The target, a bacterial DUF2442 domain-containing protein: MSMLKIVDVKHLENYELQLVFNDETIVIVDLKNELDGPIFAPLRELNYFQSVSLDADTGTISWSNGADFAPEFLKELGKDSKVYQEAPAL

The starting nanobody (VHH): DVQLQASGGGSVQAGGSLRLSCVASQNITNFLKLGWYRQVPGSQRERVALIILSWERSAGSVEGRFTISRDNAKNSIYLQMNNLKPEDSAVYYCRAQGEDEYWGQGTQVTVSS

Modelled complex:
């Protein structure tokens, strides 16, 4: 796999998302401290936050106002969560 | 602890189909990864199919012939195996992984030409 992509997203609670990447990594990210500035501040309303969707064209998550995050950033942010990987399938 | 009971194996002619089942003793939504593996004597166990959350994938060696699925109400995962080939003969194991990992006891699939 040459490009890191998010293949699934699930809102847990508050500002936590469970993410699956195309390398089979699973992370939980907490975005509470990442919602600053004009584009991200609206995401502080939980009803809007939970409207996150997966954009298959870009391979990342986004909201209707154009807010998004790079998959690499999200993976690094969730690096210390309960993460496990299996060896790539041959 | 958690028990996985695999079933549905058997003997079938090439080109046939089988559906494997694996019933868990606990709610399968407690697990992050669910999968099917197979092993031929003398070889390493190989992954055949995987579910992570709602994302499903199959090994390239079974190229569109095998489909993994789940039924949370029945605490079960399934492997639908179509267009079976003799090289698919193996013991098939289900796996559930969360904080710990658990394996079924295996079910034998034998495909004759």
């Amino acid at each position: 796999m040459s490009m890191l992509k998010i293949v699934d997203v699930k809102h847990l609670e508050n500002y936590e998302l469970q993410l699956v990447f195309n390398d089979e990594t699973i992370v939980i990210v907490d975005l509470k401290n990442e919602l600053d500035g004009p584009i991200f501040a609206p995401l502080r309303e939980l009803n809007y936050f939970q409207s996150v969707s997966l954009d298959a064209d870009t391979g990342t998550i986004s909201w209707s106002n154009g807010a998004d995050f790079a998959p690499e950033f999200l993976k690094e942010l969730g690096k210390d969560s309960k993460v496990y990987q299996e060896a790539p399938a041959l | 602890d958690v028990q996985l009971q695999a079933s549905g194996g058997g003997s079938v002619q090439a080109g046939g189909s089988l559906r494997l089942s694996c019933v868990a003793s606990q709610n399968i939504t407690n697990f992050l990864k669910l999968g099917w593996y197979r092993q031929v004597p003398g070889s390493q166990r190989e992954r055949v199919a995987l579910i992570i959350l709602s994302w499903e994938r199959s090994a390239g060696s079974v190229e569109g012939r095998f489909t993994i699925s789940r039924d949370n109400a029945k605490n079960s995962i399934y492997l639908q195996m179509n267009n079976l080939k003799p090289e698919d003969s193996a013991v098939y194991y289900c796996r559930a992984q969360g904080e710990d990992e658990y394996w079924g006891q295996g079910t034998q699939v034998t495909v004759s030409s």

The site combined a target strand surface, including Asp8, Lys10, Val20, Glu24 and Ile26, with the helix and tail running from Lys82 to Leu90. All structures and binding outcomes here are predictions, with no experimental measurements behind them. Nanobody numbering is sequential, not an antibody scheme. Each step made replacements in the incumbent, the best binder so far, beginning with a design that had no reliable placement on the target.

Step 1 changed Ile52 to Phe, Leu53 to Tyr and Ser54 to Ile, and ranked lower. Neither the original nor this bulkier CDR2 gave a dependable pose, so contacts could not explain the difference.

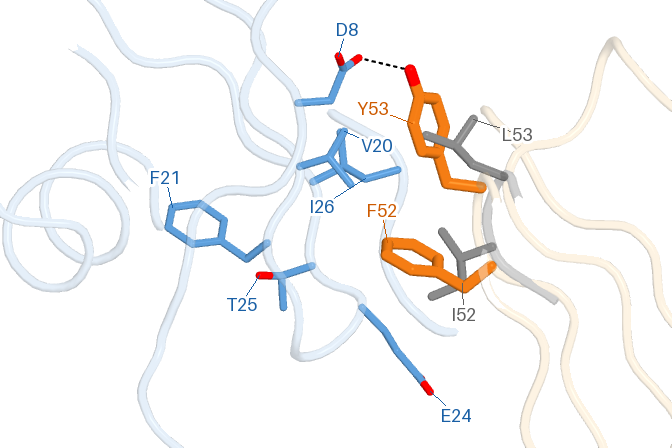
Ile52 to Phe and Leu53 to Tyr, with the old binder laid onto the new pose, old side chains gray, new ones orange, and target residues including Asp8, Val20 and Ile26 blue. These views use one predicted model apiece and draw its polar contacts as dashes; the text counts only contacts that most of the models share.

Step 2 changed Glu56 to Thr in CDR2, with Gln97 to Val and Glu99 to Tyr in CDR3, for a predicted gain that was carried forward. A credible pose emerged, with Val97 grazing target Glu86, Tyr99 grazing target Ala87, and Thr56 making no lasting contact. Removing negative charges may have eased the approach to a site bearing several acids.

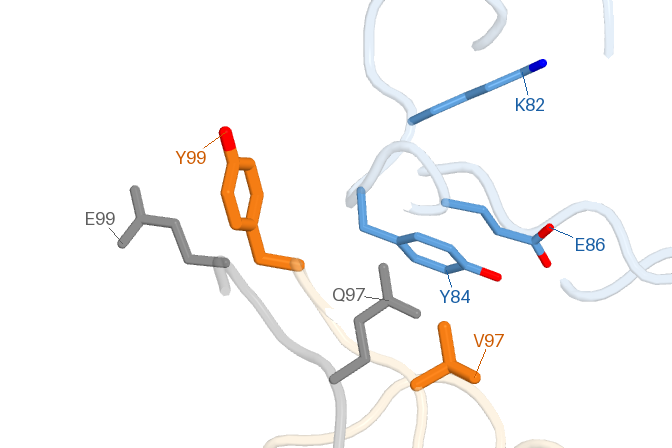
Gln97 to Val and Glu99 to Tyr, with target Lys82, Tyr84 and Glu86.

Step 3, Leu32 to Arg in CDR1 and Ser54 to Asn, brought a large predicted loss. Leu32 had rested against target Ile26, Val83 and Tyr84, while Ser54 hydrogen-bonded to target Asp8. The variant could not be placed reliably, perhaps because a charge suited that nonpolar patch poorly or Asn disturbed the bonds.

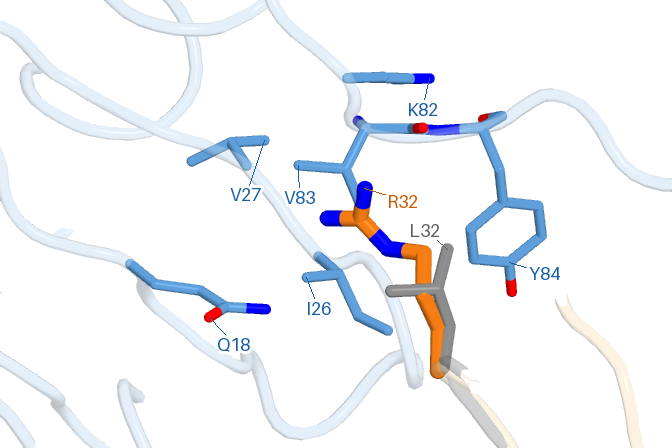
Leu32 to Arg, laid onto the earlier pose beside target Ile26, Val83 and Tyr84.

Step 4 combined Leu32 to Val, Trp55 to Tyr and Gly98 to Leu, and ranked far lower. In the incumbent, Trp55 of CDR2 covered target Val7, Asn22 and Glu24, and Gly98 of CDR3 brushed target Tyr84. Smaller side chains at 32 and 55, or added bulk at 98, could explain why the pose became uncertain.

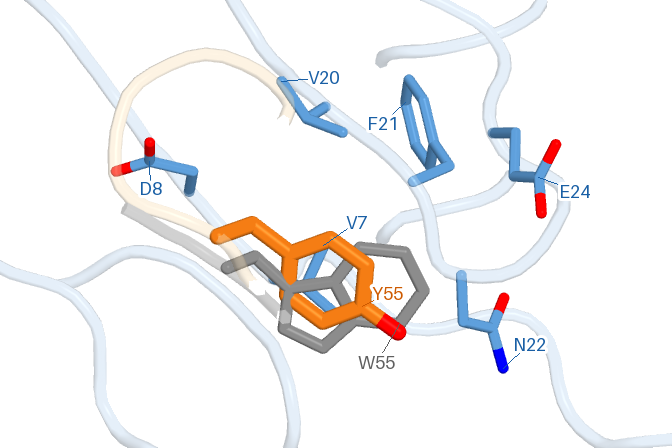
Trp55 to Tyr, with target Val7, Asn22 and Glu24.

Step 5 changed Leu53 to Pro and Gly98 to Met, and the predicted effect was strongly negative. Leu53 had lain across target Asp8, Lys10 and Val20, and no convincing pose remained. Adding proline and removing glycine both restrict the backbone, so either loop may have been distorted.

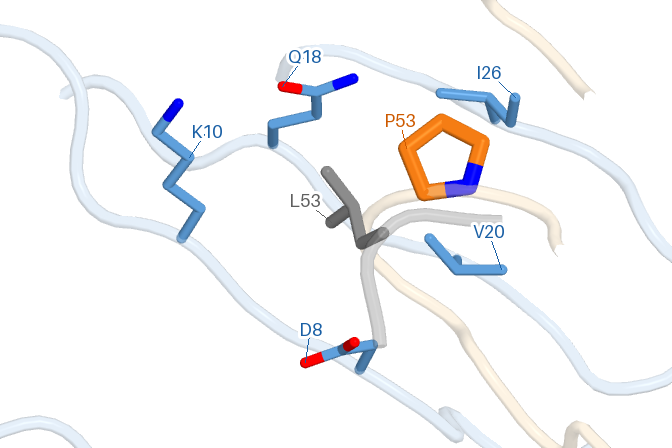
Leu53 to Pro, laid onto the earlier pose beside target Asp8, Lys10 and Val20.

Step 6, Thr29 to Asp in CDR1 and Arg57 to Lys in CDR2, ranked higher and became the incumbent. Lys57 kept the salt bridge to target Glu24, and position 29 had no persistent contact before or after. The contacts left this improvement unexplained.

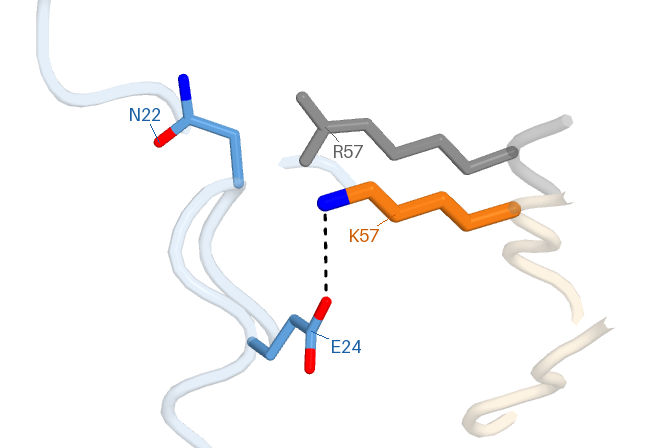
Arg57 to Lys, with target Asn22 and Glu24.

Step 7 changed Leu53 to Phe, Val97 to Met and Tyr99 to Glu, and ranked about level, so the incumbent stayed. Phe53 kept target Val20 but exchanged Asp8 and Lys10 for Gln18 and Ile26. Binder Ser54 and Trp55 lost their backbone hydrogen bonds to Asp8, and positions 97 and 99 left target Ala87 and Tyr84. The new aromatic packing may have offset those losses.

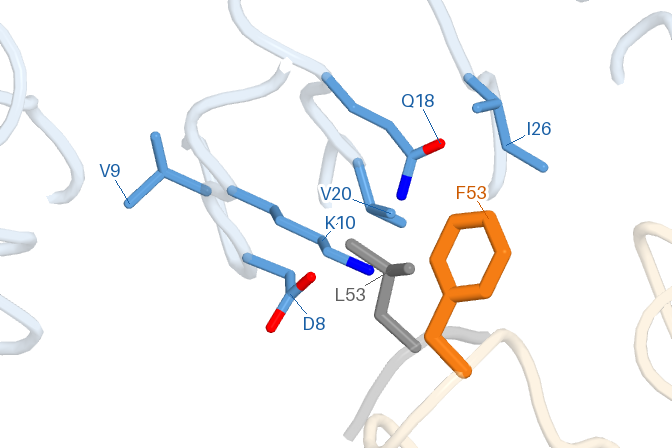
Leu53 to Phe, with target Asp8, Gln18, Val20 and Ile26.

The design from step 8, Leu50 to Asn in CDR2 and Gly98 to Trp, was expected to be a much weaker binder. Leu50 had leaned on target Glu24, and the variant found no reliable placement. Lost nonpolar packing and crowding by the large indole were both plausible causes.

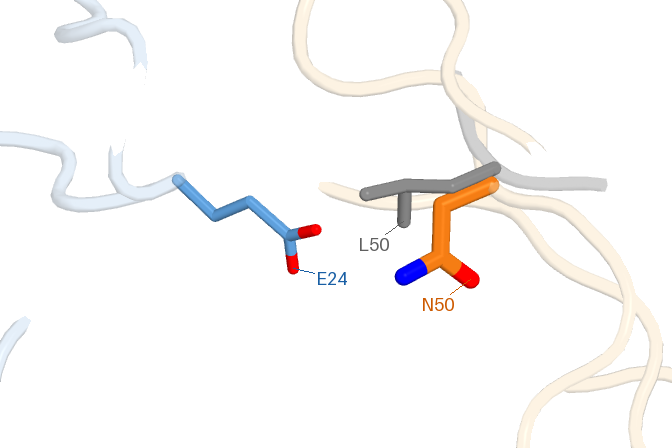
Leu50 to Asn, with target Glu24.

Step 9, Ile52 to Val and Trp55 to Phe, gave a large predicted loss. Ile52 had nestled against target Val20, Glu24 and Ile26, alongside the surface covered by Trp55. Both replacements were hydrophobic but smaller, and the uncertain pose suggested that size and shape mattered at one or both positions.

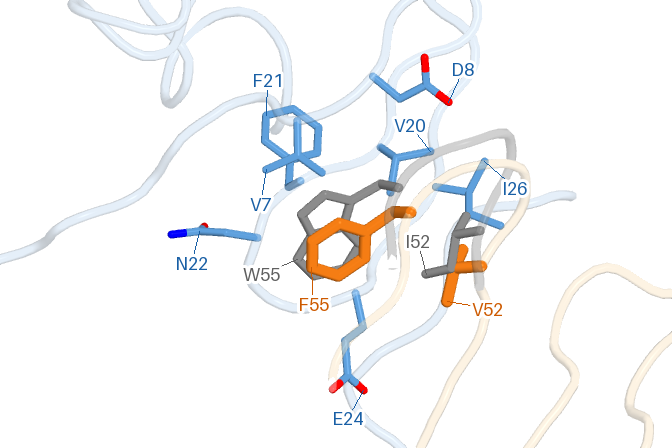
Trp55 to Phe and Ile52 to Val, with target Val7, Val20, Glu24 and Ile26.

Step 10 changed Lys33 to Ala in CDR1 and Ser54 to Thr, ranked far higher and became the incumbent. Lys33 had bonded to the backbone of target Glu24, pressed against Ile26 and formed a salt bridge with Glu86. In the shifted pose, Ala33 and Ile52 met target Leu90, and Ile52 left Glu24. Binder Arg47 and Arg95 gained hydrogen bonds to the target backbone at Leu90 and Ala89 respectively, while Thr54 preserved the bonds to Asp8. Alanine may have made room for the target's tail, although its contribution could not be separated from threonine's.

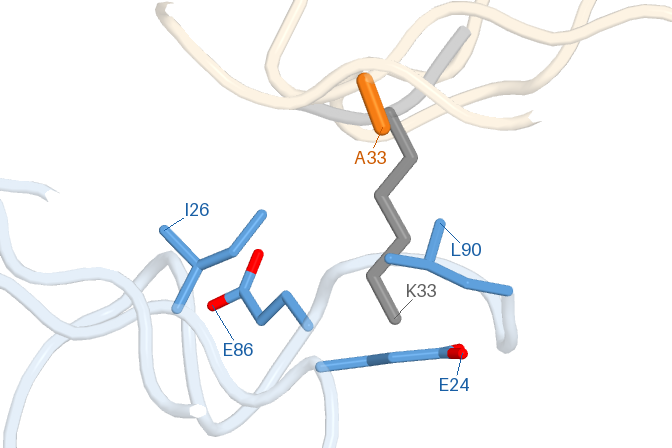
Lys33 to Ala, with target Glu24, Ile26, Glu86 and Leu90.

Step 11 changed Leu32 to Phe and Arg95 to Lys in CDR3, with a roughly neutral predicted effect, and was not kept. Phe32 retained target Val83 and added Ala87. Lys95 still bonded to the Ala89 backbone, but binder Arg47 lost its bond to Leu90. Together the replacements appeared to preserve the original residues' roles.

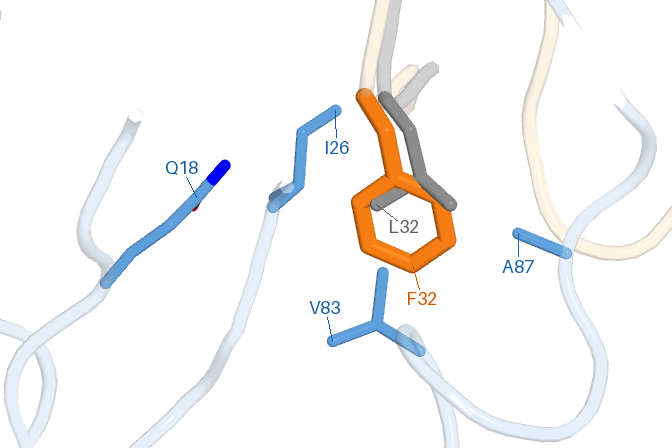
Leu32 to Phe, with target Val83 and Ala87.

For step 12, Leu50 to Ile and Arg95 to Gln, the predicted effect was strongly negative. Gln95 lost the bond to target Ala89, and the pose moved, bringing Ala33, Ile50 and Ile52 onto target Tyr84. Binder Ala33, Arg47 and Ile52 all released Leu90, suggesting that the new packing was a poor substitute for holding the tail.

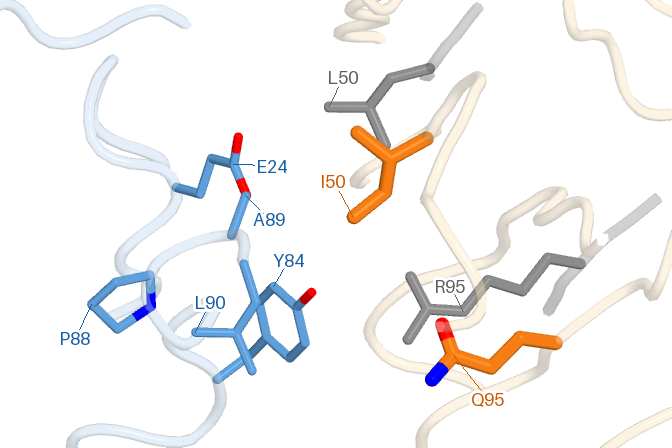
Leu50 to Ile and Arg95 to Gln, with target Glu24, Tyr84, Ala89 and Leu90.

Step 13, Leu53 to Lys and Thr54 to Lys, ranked far lower. Despite the nearby negative charge of target Asp8, the lysines yielded no trustworthy pose. Charge probably could not replace the packing of Leu53 and the short-range hydrogen bonding of Thr54, and target Lys10 may have repelled it.

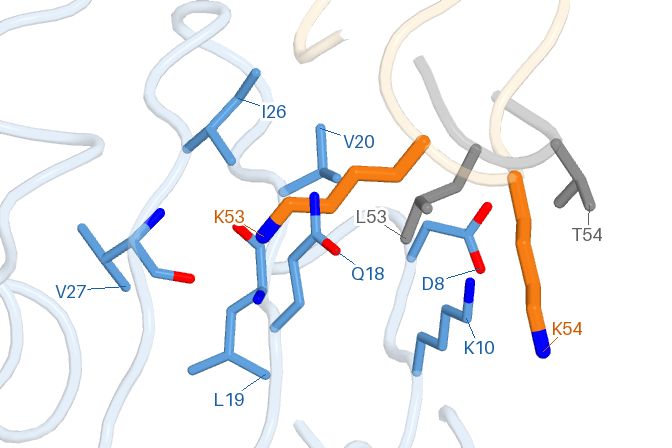
Leu53 to Lys and Thr54 to Lys, laid onto the earlier pose beside target Asp8, Lys10 and Val20.

Step 14 paired Leu32 to Arg with Thr54 to Val, for a large predicted loss. The binder's placement became unreliable. Valine resembles threonine in shape but has no hydroxyl to offer target Asp8, while arginine put a charge where Leu32 had met target Val83. Either could have been responsible.

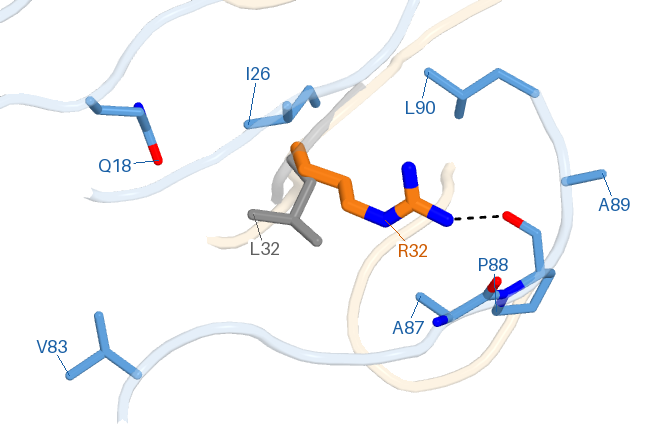
Leu32 to Arg, with target Ile26, Val83 and Ala87.

With Leu53 to Ser and Val97 to Trp, the step 15 design was expected to be a far weaker binder. Val97 had by then settled against target Pro88 and Leu90, and the variant had no clear pose. Tryptophan may have crowded the tail, while serine offered little to cover the strands.

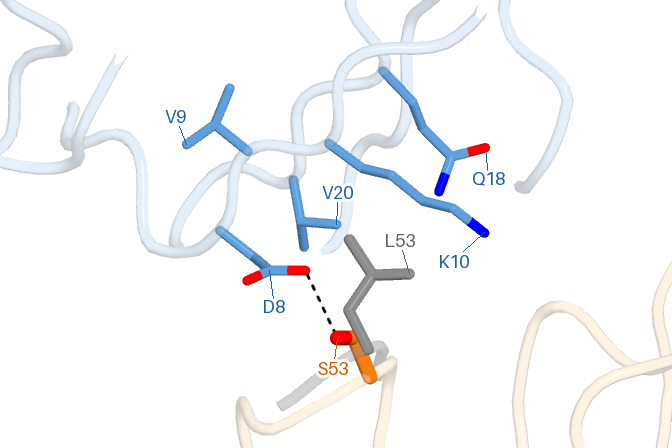
Leu53 to Ser, with target Asp8, Lys10, Gln18 and Val20.

Step 16, Gly98 to Asp and Tyr99 to His, ranked much lower. Gly98 had skimmed target Ala87 and Pro88, and Tyr99 had lain along target Lys82, Val83 and Glu86. Neither new residue held a contact, and binder Ile52 lost Leu90, suggesting a looser grip on both helix and tail.

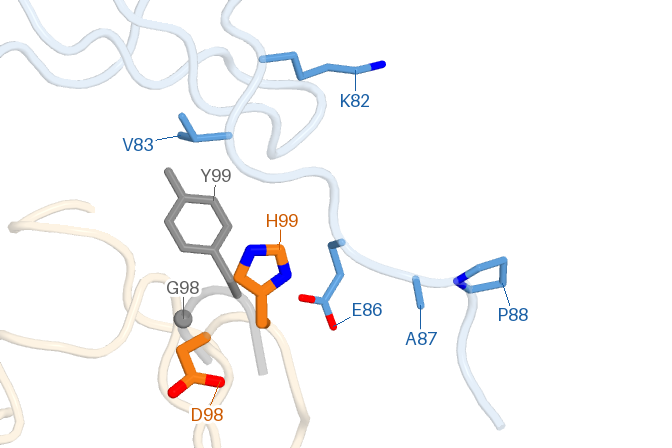
Tyr99 to His and Gly98 to Asp, with target Lys82, Val83, Glu86 and Pro88.

Step 17 changed Leu53 to Phe and Tyr99 to Phe, and the predicted loss was large. Phe53 reached only target Asp8, and Phe99 left the helix, just grazing target Pro88. Binder Leu32 swapped Val83 for Ile26, and Ile52 lost Ile26 and Leu90. Step 7 had tolerated both Phe53 and the removal of Tyr99, so their cost apparently depended on the pose or the accompanying residues.

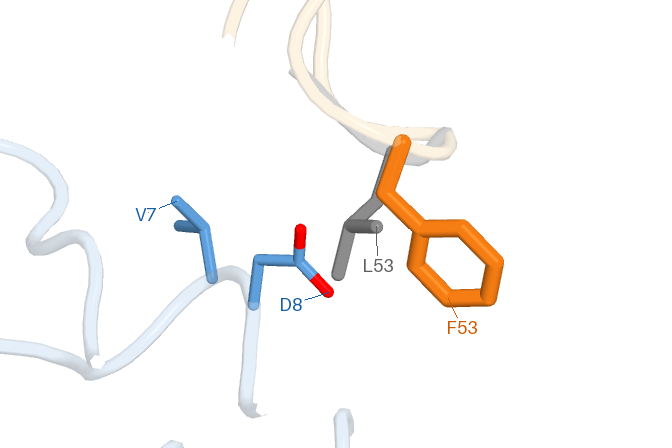
Leu53 to Phe beside target Val7 and Asp8, with the old binder laid onto the new pose.

Step 18 combined Leu32 to Met, Leu53 to Gln and Val97 to Ile, with a strongly negative predicted effect. These positions had touched the target's helix, strands and tail respectively, and no dependable pose survived. Polar glutamine over target Val20 was one possible cause, but the other replacements could not be excluded.

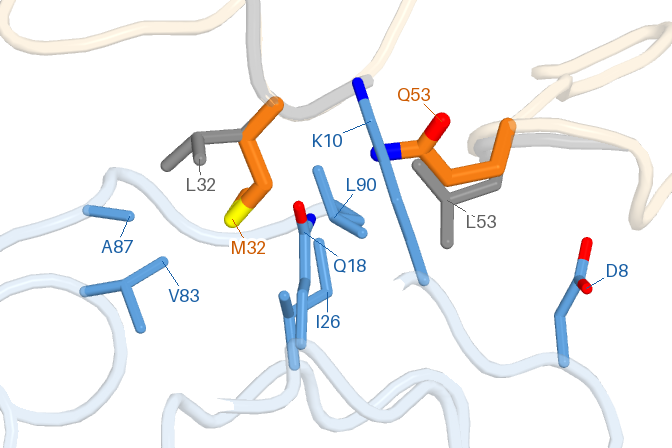
Leu53 to Gln and Leu32 to Met, laid onto the earlier pose beside target Asp8, Lys10 and Val83.

Step 19 changed Ile52 to Val, Lys57 to His and, in CDR3, Asp100 to Leu, and ranked far lower. Ile52 had linked target Val20 and Ile26 with Leu90, Lys57 had paired with target Glu24, and Asp100 had only brushed target Pro88. The pose became uncertain, possibly because valine filled less space and mostly neutral histidine could not sustain the salt bridge.

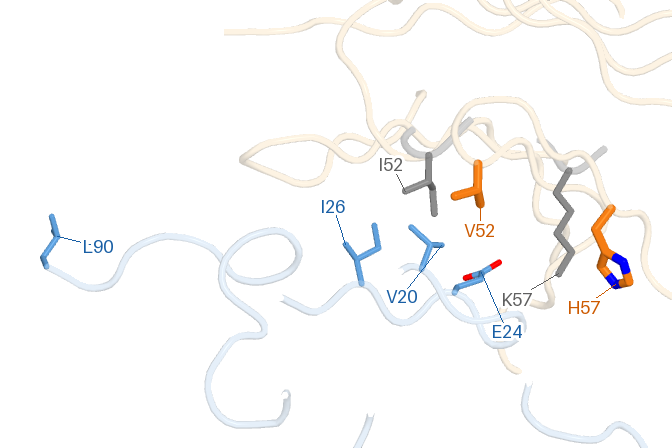
Ile52 to Val and Lys57 to His, with target Val20, Glu24, Ile26 and Leu90.

The best design came from step 10 and ranked far higher than the start, with a confidently predicted interface. It carried Thr29 to Asp, Lys33 to Ala, Ser54 to Thr, Glu56 to Thr, Arg57 to Lys, Gln97 to Val and Glu99 to Tyr.

Its sequence: DVQLQASGGGSVQAGGSLRLSCVASQNIDNFLALGWYRQVPGSQRERVALIILTWTKSAGSVEGRFTISRDNAKNSIYLQMNNLKPEDSAVYYCRAVGYDEYWGQGTQVTVSS

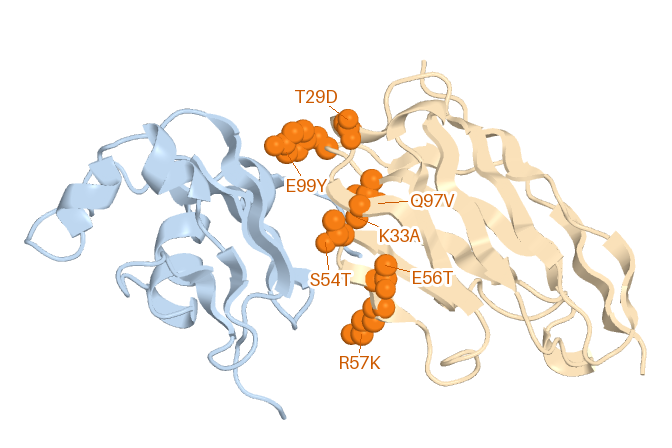
The whole final complex, with the target pale blue, the binder pale orange and side chains that differ from the start as orange spheres.

The predictions favored a binder that covered the target's strands with CDR2. That meant hydrophobic Leu50 against target Glu24, Ile52 and Leu53 around target Val20, and the broad ring of Trp55 over target Val7 and Asn22. A small hydroxyl side chain at 54 bonded to target Asp8, and positive residues at 47 and 57 paired with Glu24.

They also favored holding the helix and tail. Leu or Phe at 32 and Tyr99 covered target Val83, while small Ala33 and compact Val97 accommodated target Leu90. Framework Tyr37 and Arg47, with Arg or Lys at 95, supplied hydrogen bonds to the tail's backbone.

Designs fared poorly with Arg at 32, smaller residues at 52 or 55, polar residues or proline at 53, no hydroxyl at 54, Gln at 95, or any tested replacement of Leu50 or Gly98. Because every step changed several residues, these were predicted preferences of combinations, and none was established for a single replacement.